Side-chain substitutions in a minibinder against a bacterial PTS system transporter subunit IIA

The target is a bacterial PTS system transporter subunit IIA, represented by this sequence: MDLSSMVNQKLVQFEYQAASKDEVIRSVGQMMAEAGIVNDKEKYIEAVFKRETECATGIGMGVAIPHCKSDAVNDAAFALIKLKNPIEWGSLDGEPVKFVIQLAAPDSADNVHLRMLSQLARDLMDDDFRDGLLCASSIEDIKKCFKKGD

The starting minibinder has the sequence: NQAELERRVLELGKRIERVIDKADPNDIDFLLGRFSVHNARKMVEKGSSKLADKLKYLEKLYKWLDKKLNQ

Predicted structure:
């Protein structure tokens, strides 16, 4: 199983319009609940906010990776949200965020799924991978980026 | 001054990496920490005017990762 097989069409947005970081995190929590990824939407959202307030996940170059591990999560997953308008996230380089990759992991996530989410995080260190995601306009484009990055 | 900020950013980056090197290599928070340190080095190389903000972020990151490691 590779990262391209984890891409969930219900968790992908290409021109998402949001006013704030808080709105994005909550909206993705709703998407996760509707997709069956989380069994307690509010608990998941609270865990992501708690993690975010400990140390903001705006890692620079227009990317944020809000995440948590919680027993509110049924299955490991990620949402890929390309923002129509950049949002202030408190990022490392002072730049607003244009692309949000919001992660969900169960407290009991097995090593296979944790390695896949870790591989996604490693791939985001690659300039070509990030550029590919920023330019993607379809699910197929996204899956191509994952197959190239391995 | 700028030279002092550069030195502090680079030194703190090394301290953060020592914390990360002791952690589970698949823990996402520690992986993102490594990415953040890598980006900080790039900002120093380019002479970024935002090193004071970067240092503030790295200080928070260091304290947080160190606490996680020692739980």
């Amino acid at each position: 199983m590779d990262l391209s097989s984890m891409v969930n069409q219900k968790l992908v947005q290409f021109e998402y319009q949001a006013a704030s970081k808080d709105e994005v995190i909550r909206s993705v929590g709703q998407m996760m609940a509707e997709a069956g990824i989380v069994n307690d939407k509010e608990k998941y959202i609270e865990a992501v906010f708690k993690r975010e307030t400990e140390c903001a996940t705006g890692i620079g170059m227009g990317v944020a990776i809000p995440h948590c591990k919680s027993d509110a999560v049924n299955d490991a997953a990620f949402a890929l949200i390309k923002l129509k308008n950049p949002i202030e996230w408190g990022s490392l380089d002072g730049e607003p965020v244009k692309f949000v990759i919001q992660l969900a992991a169960p407290d009991s996530a097995d090593n296979v799924h944790l390695r896949m989410l870790s591989q996604l995080a490693r791939d985001l260190m690659d300039d070509d991978f990030r550029d590919g995601l920023l330019c993607a306009s379809s699910i197929e484009d996204i899956k191509k980026c994952f197959k190239k990055g391995d | 001054n700028q030279a002092e900020l550069e030195r502090r950013v680079l030194e703190l980056g090394k301290r953060i990496e020592r914390v990360i090197d002791k952690a589970d290599p698949n823990d996402i928070d520690f992986l993102l920490g490594r990415f953040s340190v890598h980006n900080a080095r790039k900002m120093v190389e380019k002479g970024s005017s935002k090193l004071a903000d970067k240092l503030k972020y790295l200080e928070k990151l260091y304290k947080w990762l160190d606490k996680k490691l020692n739980q």

Every structure and outcome described here is a computed view of the interface, and none is a laboratory measurement.

With the double substitution D29S/F35L, predicted binding is reduced. In the starting design, which is the initial baseline, binder Asp29 forms a salt bridge with target Arg51 and a hydrogen bond to target His67. Phe35, further along binder helix 2, rests against target Ile59 and Met125. The mutant cannot be placed reliably on the target, so its contacts are unknown, and this comparison cannot apportion the loss between the substitutions.

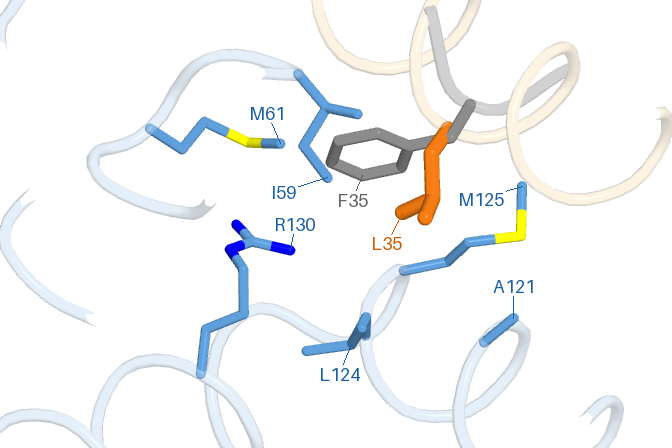
The F35L site near target Ile59, Leu124 and Met125, with the old side chain in gray, the new one in orange and target residues in blue. Throughout, dashed lines are the polar contacts of just the one model drawn; the text goes by what most predictions agree on, which may be fewer bonds.

L32T leaves predicted binding unchanged. Leu32, in binder helix 2, lies against target Ile65, and the smaller, more polar threonine keeps that contact, perhaps through its methyl group. A salt bridge between binder Lys50 and target Glu95 disappears without evident net cost. The baseline keeps leucine.

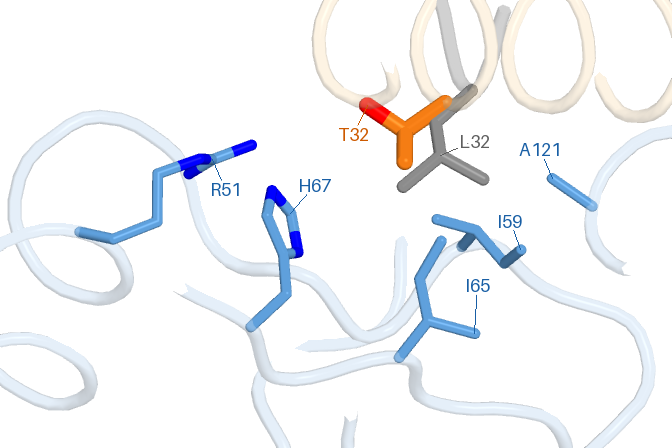
L32T, shown with target Ile59, Ile65 and His67.

N26D, in the loop before binder helix 2, is predicted to be harmless. Asn26 makes a backbone hydrogen bond with target Ser118 and also hydrogen-bonds to target Arg122. Aspartate keeps the former, turns the latter into a salt bridge and touches target Arg115, while binder Lys42 meets target Met61. The new charge pair brings no advantage, possibly because water competes for it, and Asn26 stays.

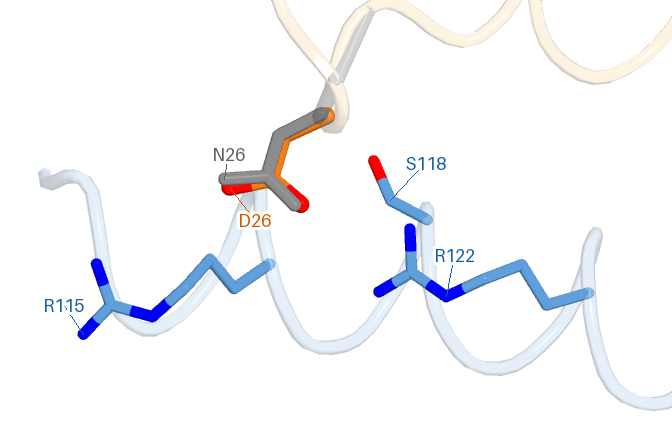
N26D beside target Arg115, Ser118 and Arg122.

Predicted affinity falls for D29S/L61I. Serine is shorter than aspartate and uncharged, so it loses the salt bridge to target Arg51 and only grazes target His67. In binder helix 3, Ile61 sits against target Cys55 and Leu92, whereas leucine scarcely reaches Cys55. Elsewhere, binder Leu32 parts from target Ile65, and binder Tyr57 from Cys55. D29S is common to both weaker mutants so far, which makes its lost polar contacts the likelier cause.

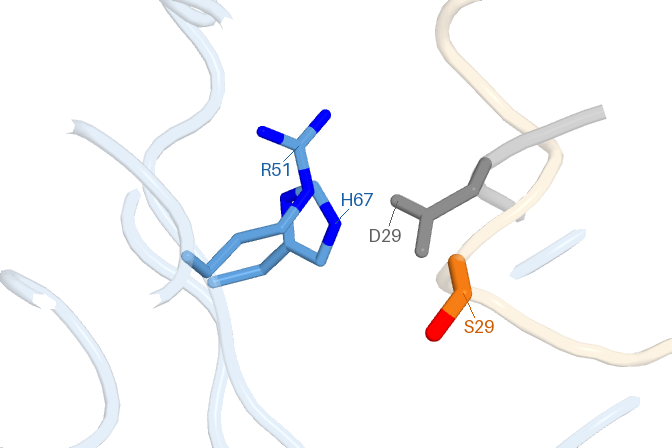
The D29S site with target Arg51 and His67.

I28S is predicted to diminish binding. Ile28, near the beginning of binder helix 2, fits against target His67, Leu117 and Ser118. The serine mutant yields no dependable model of the complex. A reasonable inference is that a small hydroxyl side chain cannot cover the leucine and the histidine ring as a branched hydrocarbon does. Ile28 is retained.

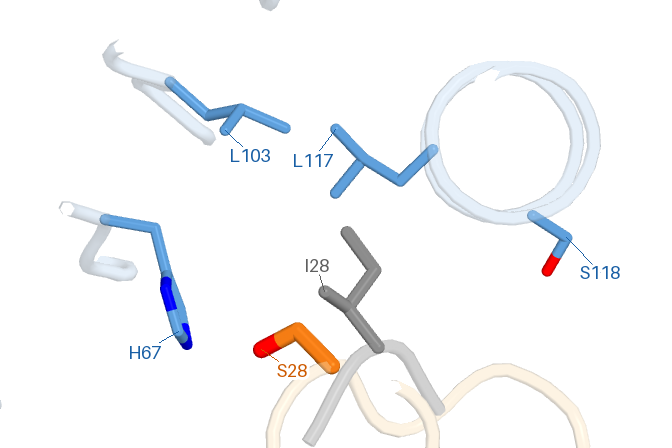
I28S among target His67, Leu103, Leu117 and Ser118.

For W64E, predicted binding is about the same. Trp64, in binder helix 3, lies across target Arg51, Glu54 and Cys55 and hydrogen-bonds to Glu54. Glutamate touches only Glu54 and places a negative charge beside that acidic residue. These contacts look less favorable and do not explain the neutral result. The starting design remains the baseline.

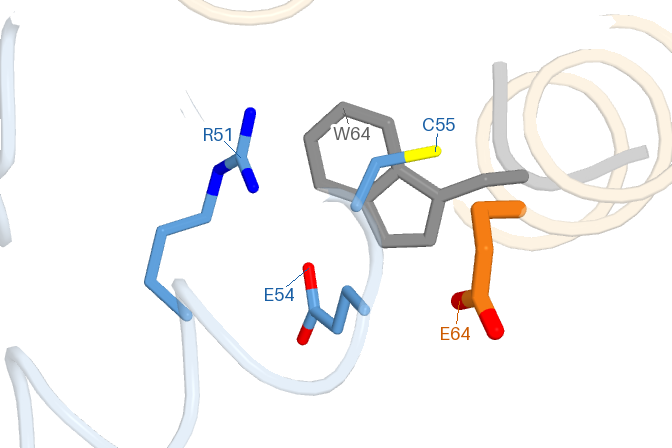
W64E next to target Arg51, Glu54 and Cys55.

Predicted affinity holds steady with F35W. Tryptophan keeps the contacts of phenylalanine with target Ile59 and Met125 and extends to target Arg130. The site apparently has room for a larger aromatic ring without rewarding it, and the substitution is not adopted.

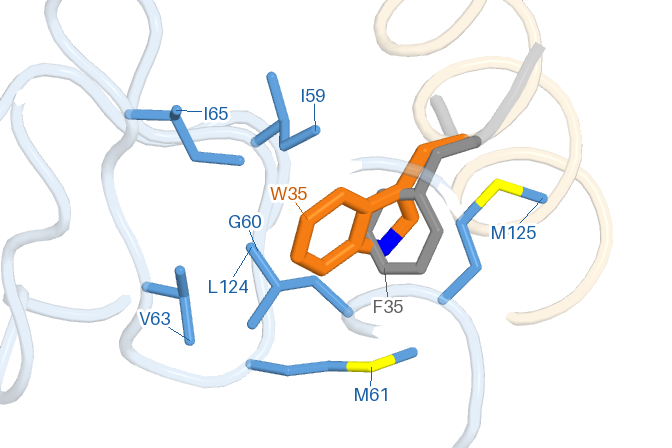
F35W, shown with target Ile59, Met61, Leu124 and Met125.

With F35L alone, predicted binding is improved. Leucine retains target Ile59 and Met125 and adds Leu124. Along the same helix, binder Arg34, His38 and Asn39 gain contacts with target Met125, Met61 and Gly60, respectively, although the bridge from binder Lys50 to target Glu95 is lost. A compact aliphatic side chain may let helix 2 settle onto this nonpolar patch better than either aromatic ring allows. F35L becomes the baseline. Since D29S/F35L differs from it only at position 29, the loss in that double mutant can now be assigned to D29S.

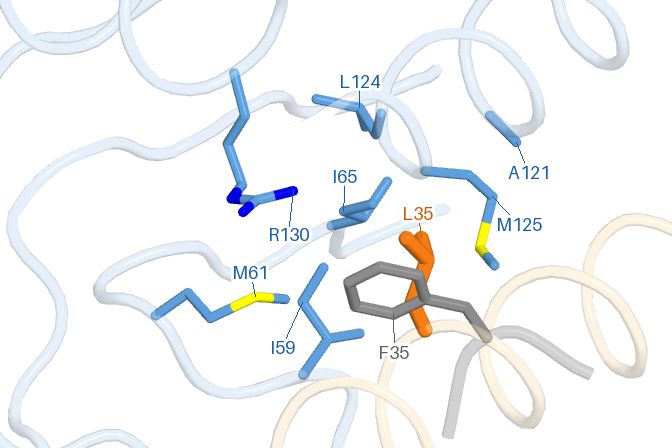
F35L among target Ile59, Ala121, Leu124 and Met125.

On this background, L32I increases predicted affinity. Both isomers contact target Ile59 and Ile65, and the visible gain is one helical turn away, where binder Ile28 now reaches target Leu103. Threonine also branches at the beta carbon but is neutral in the starting design, so the benefit may require this shape together with a fully nonpolar side chain. Ile32 is carried forward with Leu35.

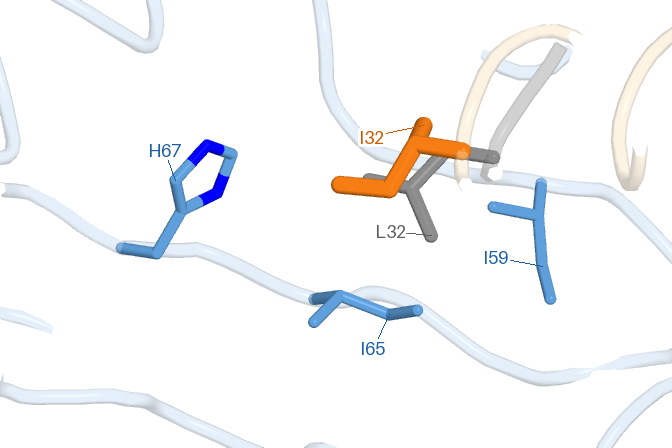
L32I beside target Ile59, Ile65 and His67.

K54A is predicted to boost binding. Lys54, in binder helix 3, donates a hydrogen bond to the backbone of target Ser91. Alanine gives this up and lies against target Leu92, which binder Ala40 and Met43 now touch as well. Binder Lys42 gains target Met61, while binder Leu31 and Asn39 lose target Ala121 and Gly60, respectively. Removing the long, charged side chain plausibly lets Leu92 nestle between helices 2 and 3. The baseline becomes L32I/F35L/K54A.

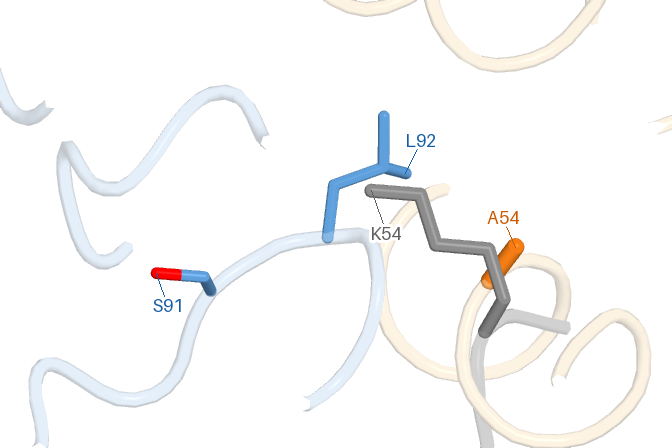
K54A with target Ser91 and Leu92.

R34A makes no appreciable difference to predicted binding. Arg34, in binder helix 2, leans on target Met125, which alanine hardly reaches. That contact seems dispensable, perhaps because binder Leu35 also covers the methionine. The baseline keeps Arg34.

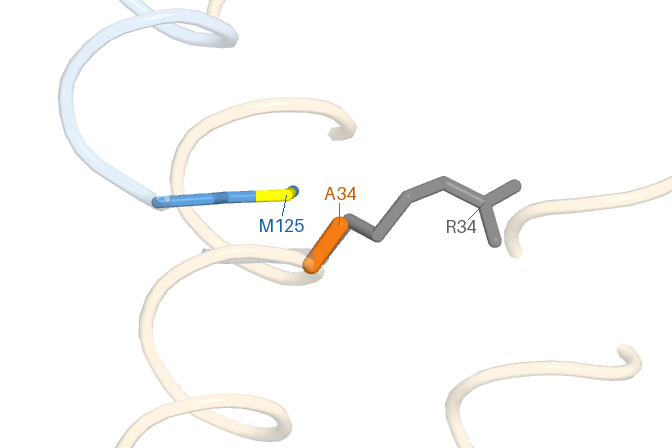
R34A next to target Met125.

Predicted binding is unchanged by E11K. Position 11 lies in binder helix 1, and neither glutamate nor lysine makes a persistent contact with the target. The charge reversal is probably too remote to matter, and it is not carried forward.

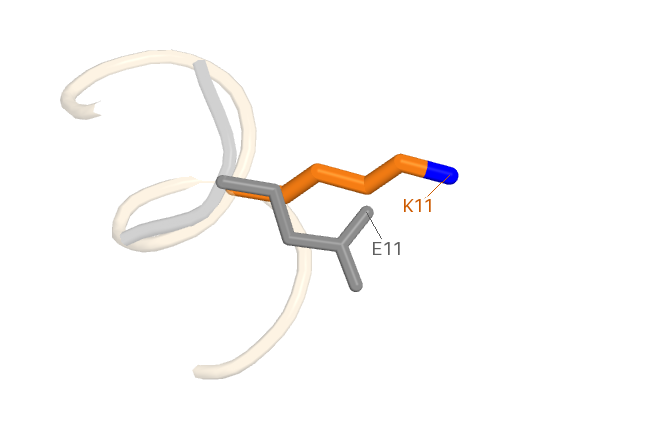
The E11K site, with no target residue near enough to be drawn.

With N26H, predicted affinity stays level. Histidine preserves the backbone hydrogen bond from this binder loop to target Ser118 and adds a contact with target Arg115. Asparagine, aspartate and histidine all support that bond, which suggests that the position of the loop matters more than the choice among these side chains. Asn26 remains.

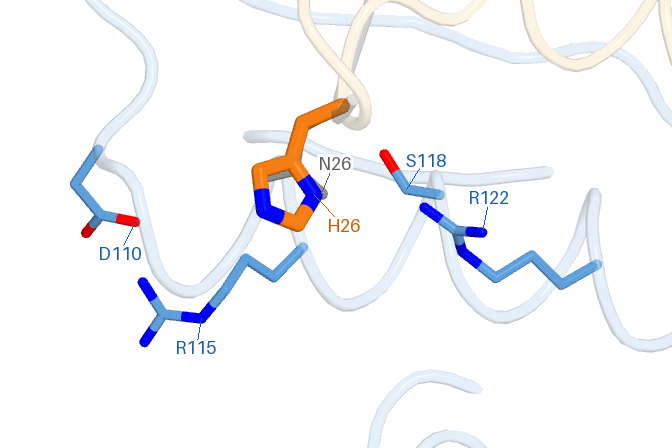
N26H near target Arg115, Ser118 and Arg122.

Y57S/L61A causes a large decrease in predicted affinity. Tyr57, in binder helix 3, spans target Cys55, Ala56, Ser91 and Leu92 and hydrogen-bonds to the backbone of Ala56. Serine retains only Leu92. Ala61 barely reaches target Cys55, against which Leu61 rests, and binder Ala40 also loses Leu92. The tyrosine appears to tie two target loops to the binder, a job for which serine is too short, but the effects of the paired substitutions are not separated here. Neither is kept.

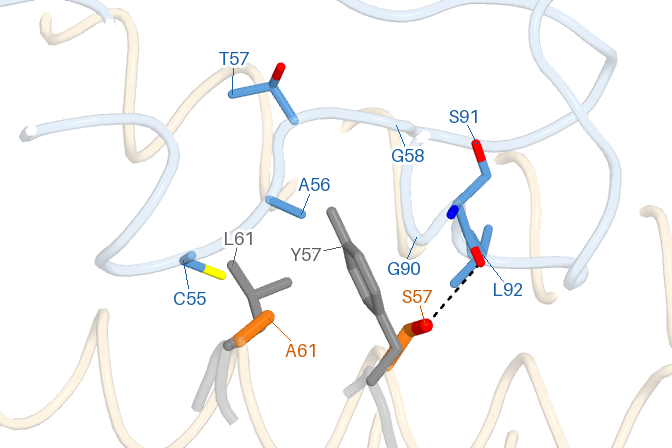
Y57S/L61A, shown with target Cys55, Ala56, Ser91 and Leu92.

L61Q is predicted to be harmless. Glutamine contacts target Cys55 as leucine does, and binder Leu31 and Leu35 both pick up target Ala121. Position 61 thus accepts a polar side chain of similar reach. This tolerance points toward Tyr57 as the main loss in Y57S/L61A, although glutamine does not test the effect of shortening residue 61. The baseline retains leucine.

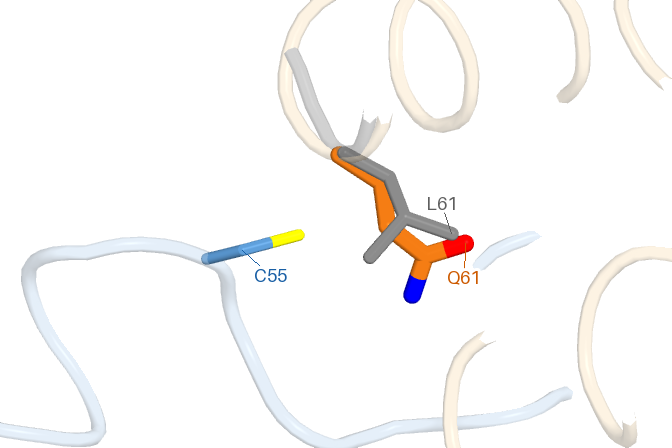
L61Q beside target Cys55.

For A40F, predicted affinity falls sharply. Alanine and phenylalanine at this helix 2 position both touch target Leu92. With the ring present, however, binder Tyr57 loses its packing against target Cys55 and Ala56, and binder Ile32 loses target His67. Losses spread over both helices suggest that the bulky side chain props the binder away from the target. Ala40 stays.

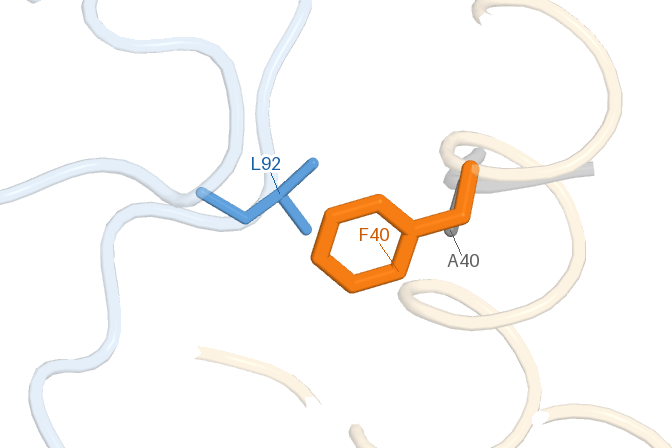
A40F with target Leu92.

Predicted affinity rises with L31A/D53V. In binder helix 2, Ala31 maintains the contact that leucine makes with target Ser118. In helix 3, Asp53 only brushes target Leu92, and valine lightly skirts the target loop from Ser91 to Gly94. Binder Asn26 gains target Leu114 and Arg115, and binder Leu35 gains target Ala121. A smaller residue 31 may allow a closer approach to the target helix, and valine removes a negative charge near target Asp93, but neither substitution can be credited individually. Both enter the baseline.

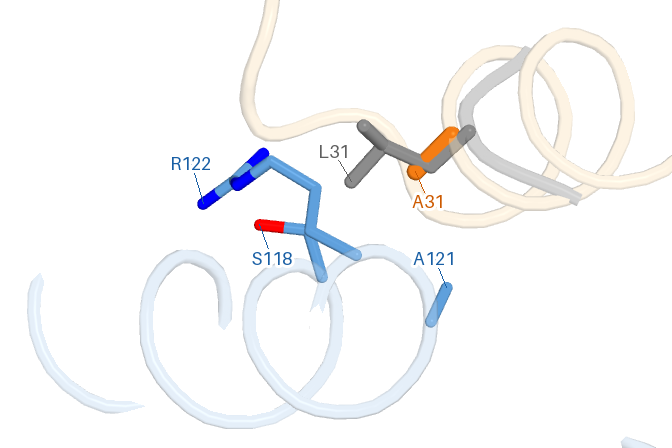
The L31A site with target Ser118, Ala121 and Arg122.

The best design overall is L31A/L32I/F35L/D53V/K54A, whose predicted binding is greatly improved over that of the starting design. Its sequence is: NQAELERRVLELGKRIERVIDKADPNDIDFAIGRLSVHNARKMVEKGSSKLAVALKYLEKLYKWLDKKLNQ

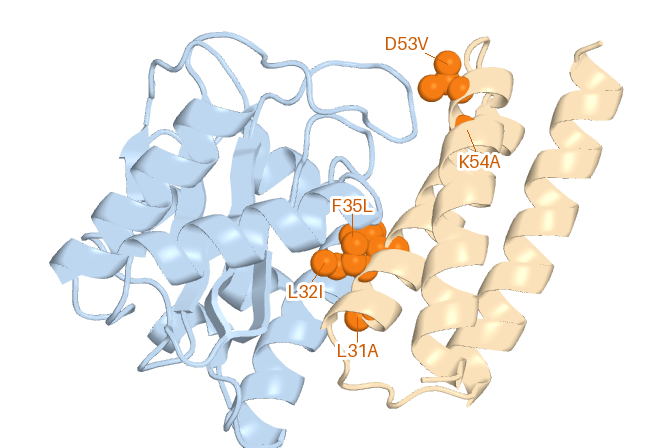
The whole final complex, with the target in pale blue, the binder in pale orange and side chains that differ from the start as orange spheres.

Against this target, the predictions favor a helix 2 that presents medium-sized aliphatic side chains beside an acidic anchor. Binder Ile28 covers target His67, Leu103 and Leu117, Ile32 meets target Ile65 and His67, and Leu35 sits among target Ile59, Ala121, Leu124 and Met125. Binder Asp29 supplies the carboxylate for target Arg51 and His67. Around target Leu92, the favored arrangement is alanine at binder positions 40 and 54, with Tyr57 reaching across to the backbone of target Ala56. A small residue at binder position 31 and an uncharged one at 53 are favored as a pair.

The predictions argue against serine at binder positions 28 and 29, a bulky ring at 40, and shortening 57 and 61 together. Aromatic rings at 35 and lysine at 54 are also poorer choices than leucine and alanine. Positions 11, 26, 34 and 64 tolerate the substitutions examined, as 61 tolerates glutamine, so an added peripheral contact or salt bridge is expected to matter less than a close fit along helix 2 and around target Leu92.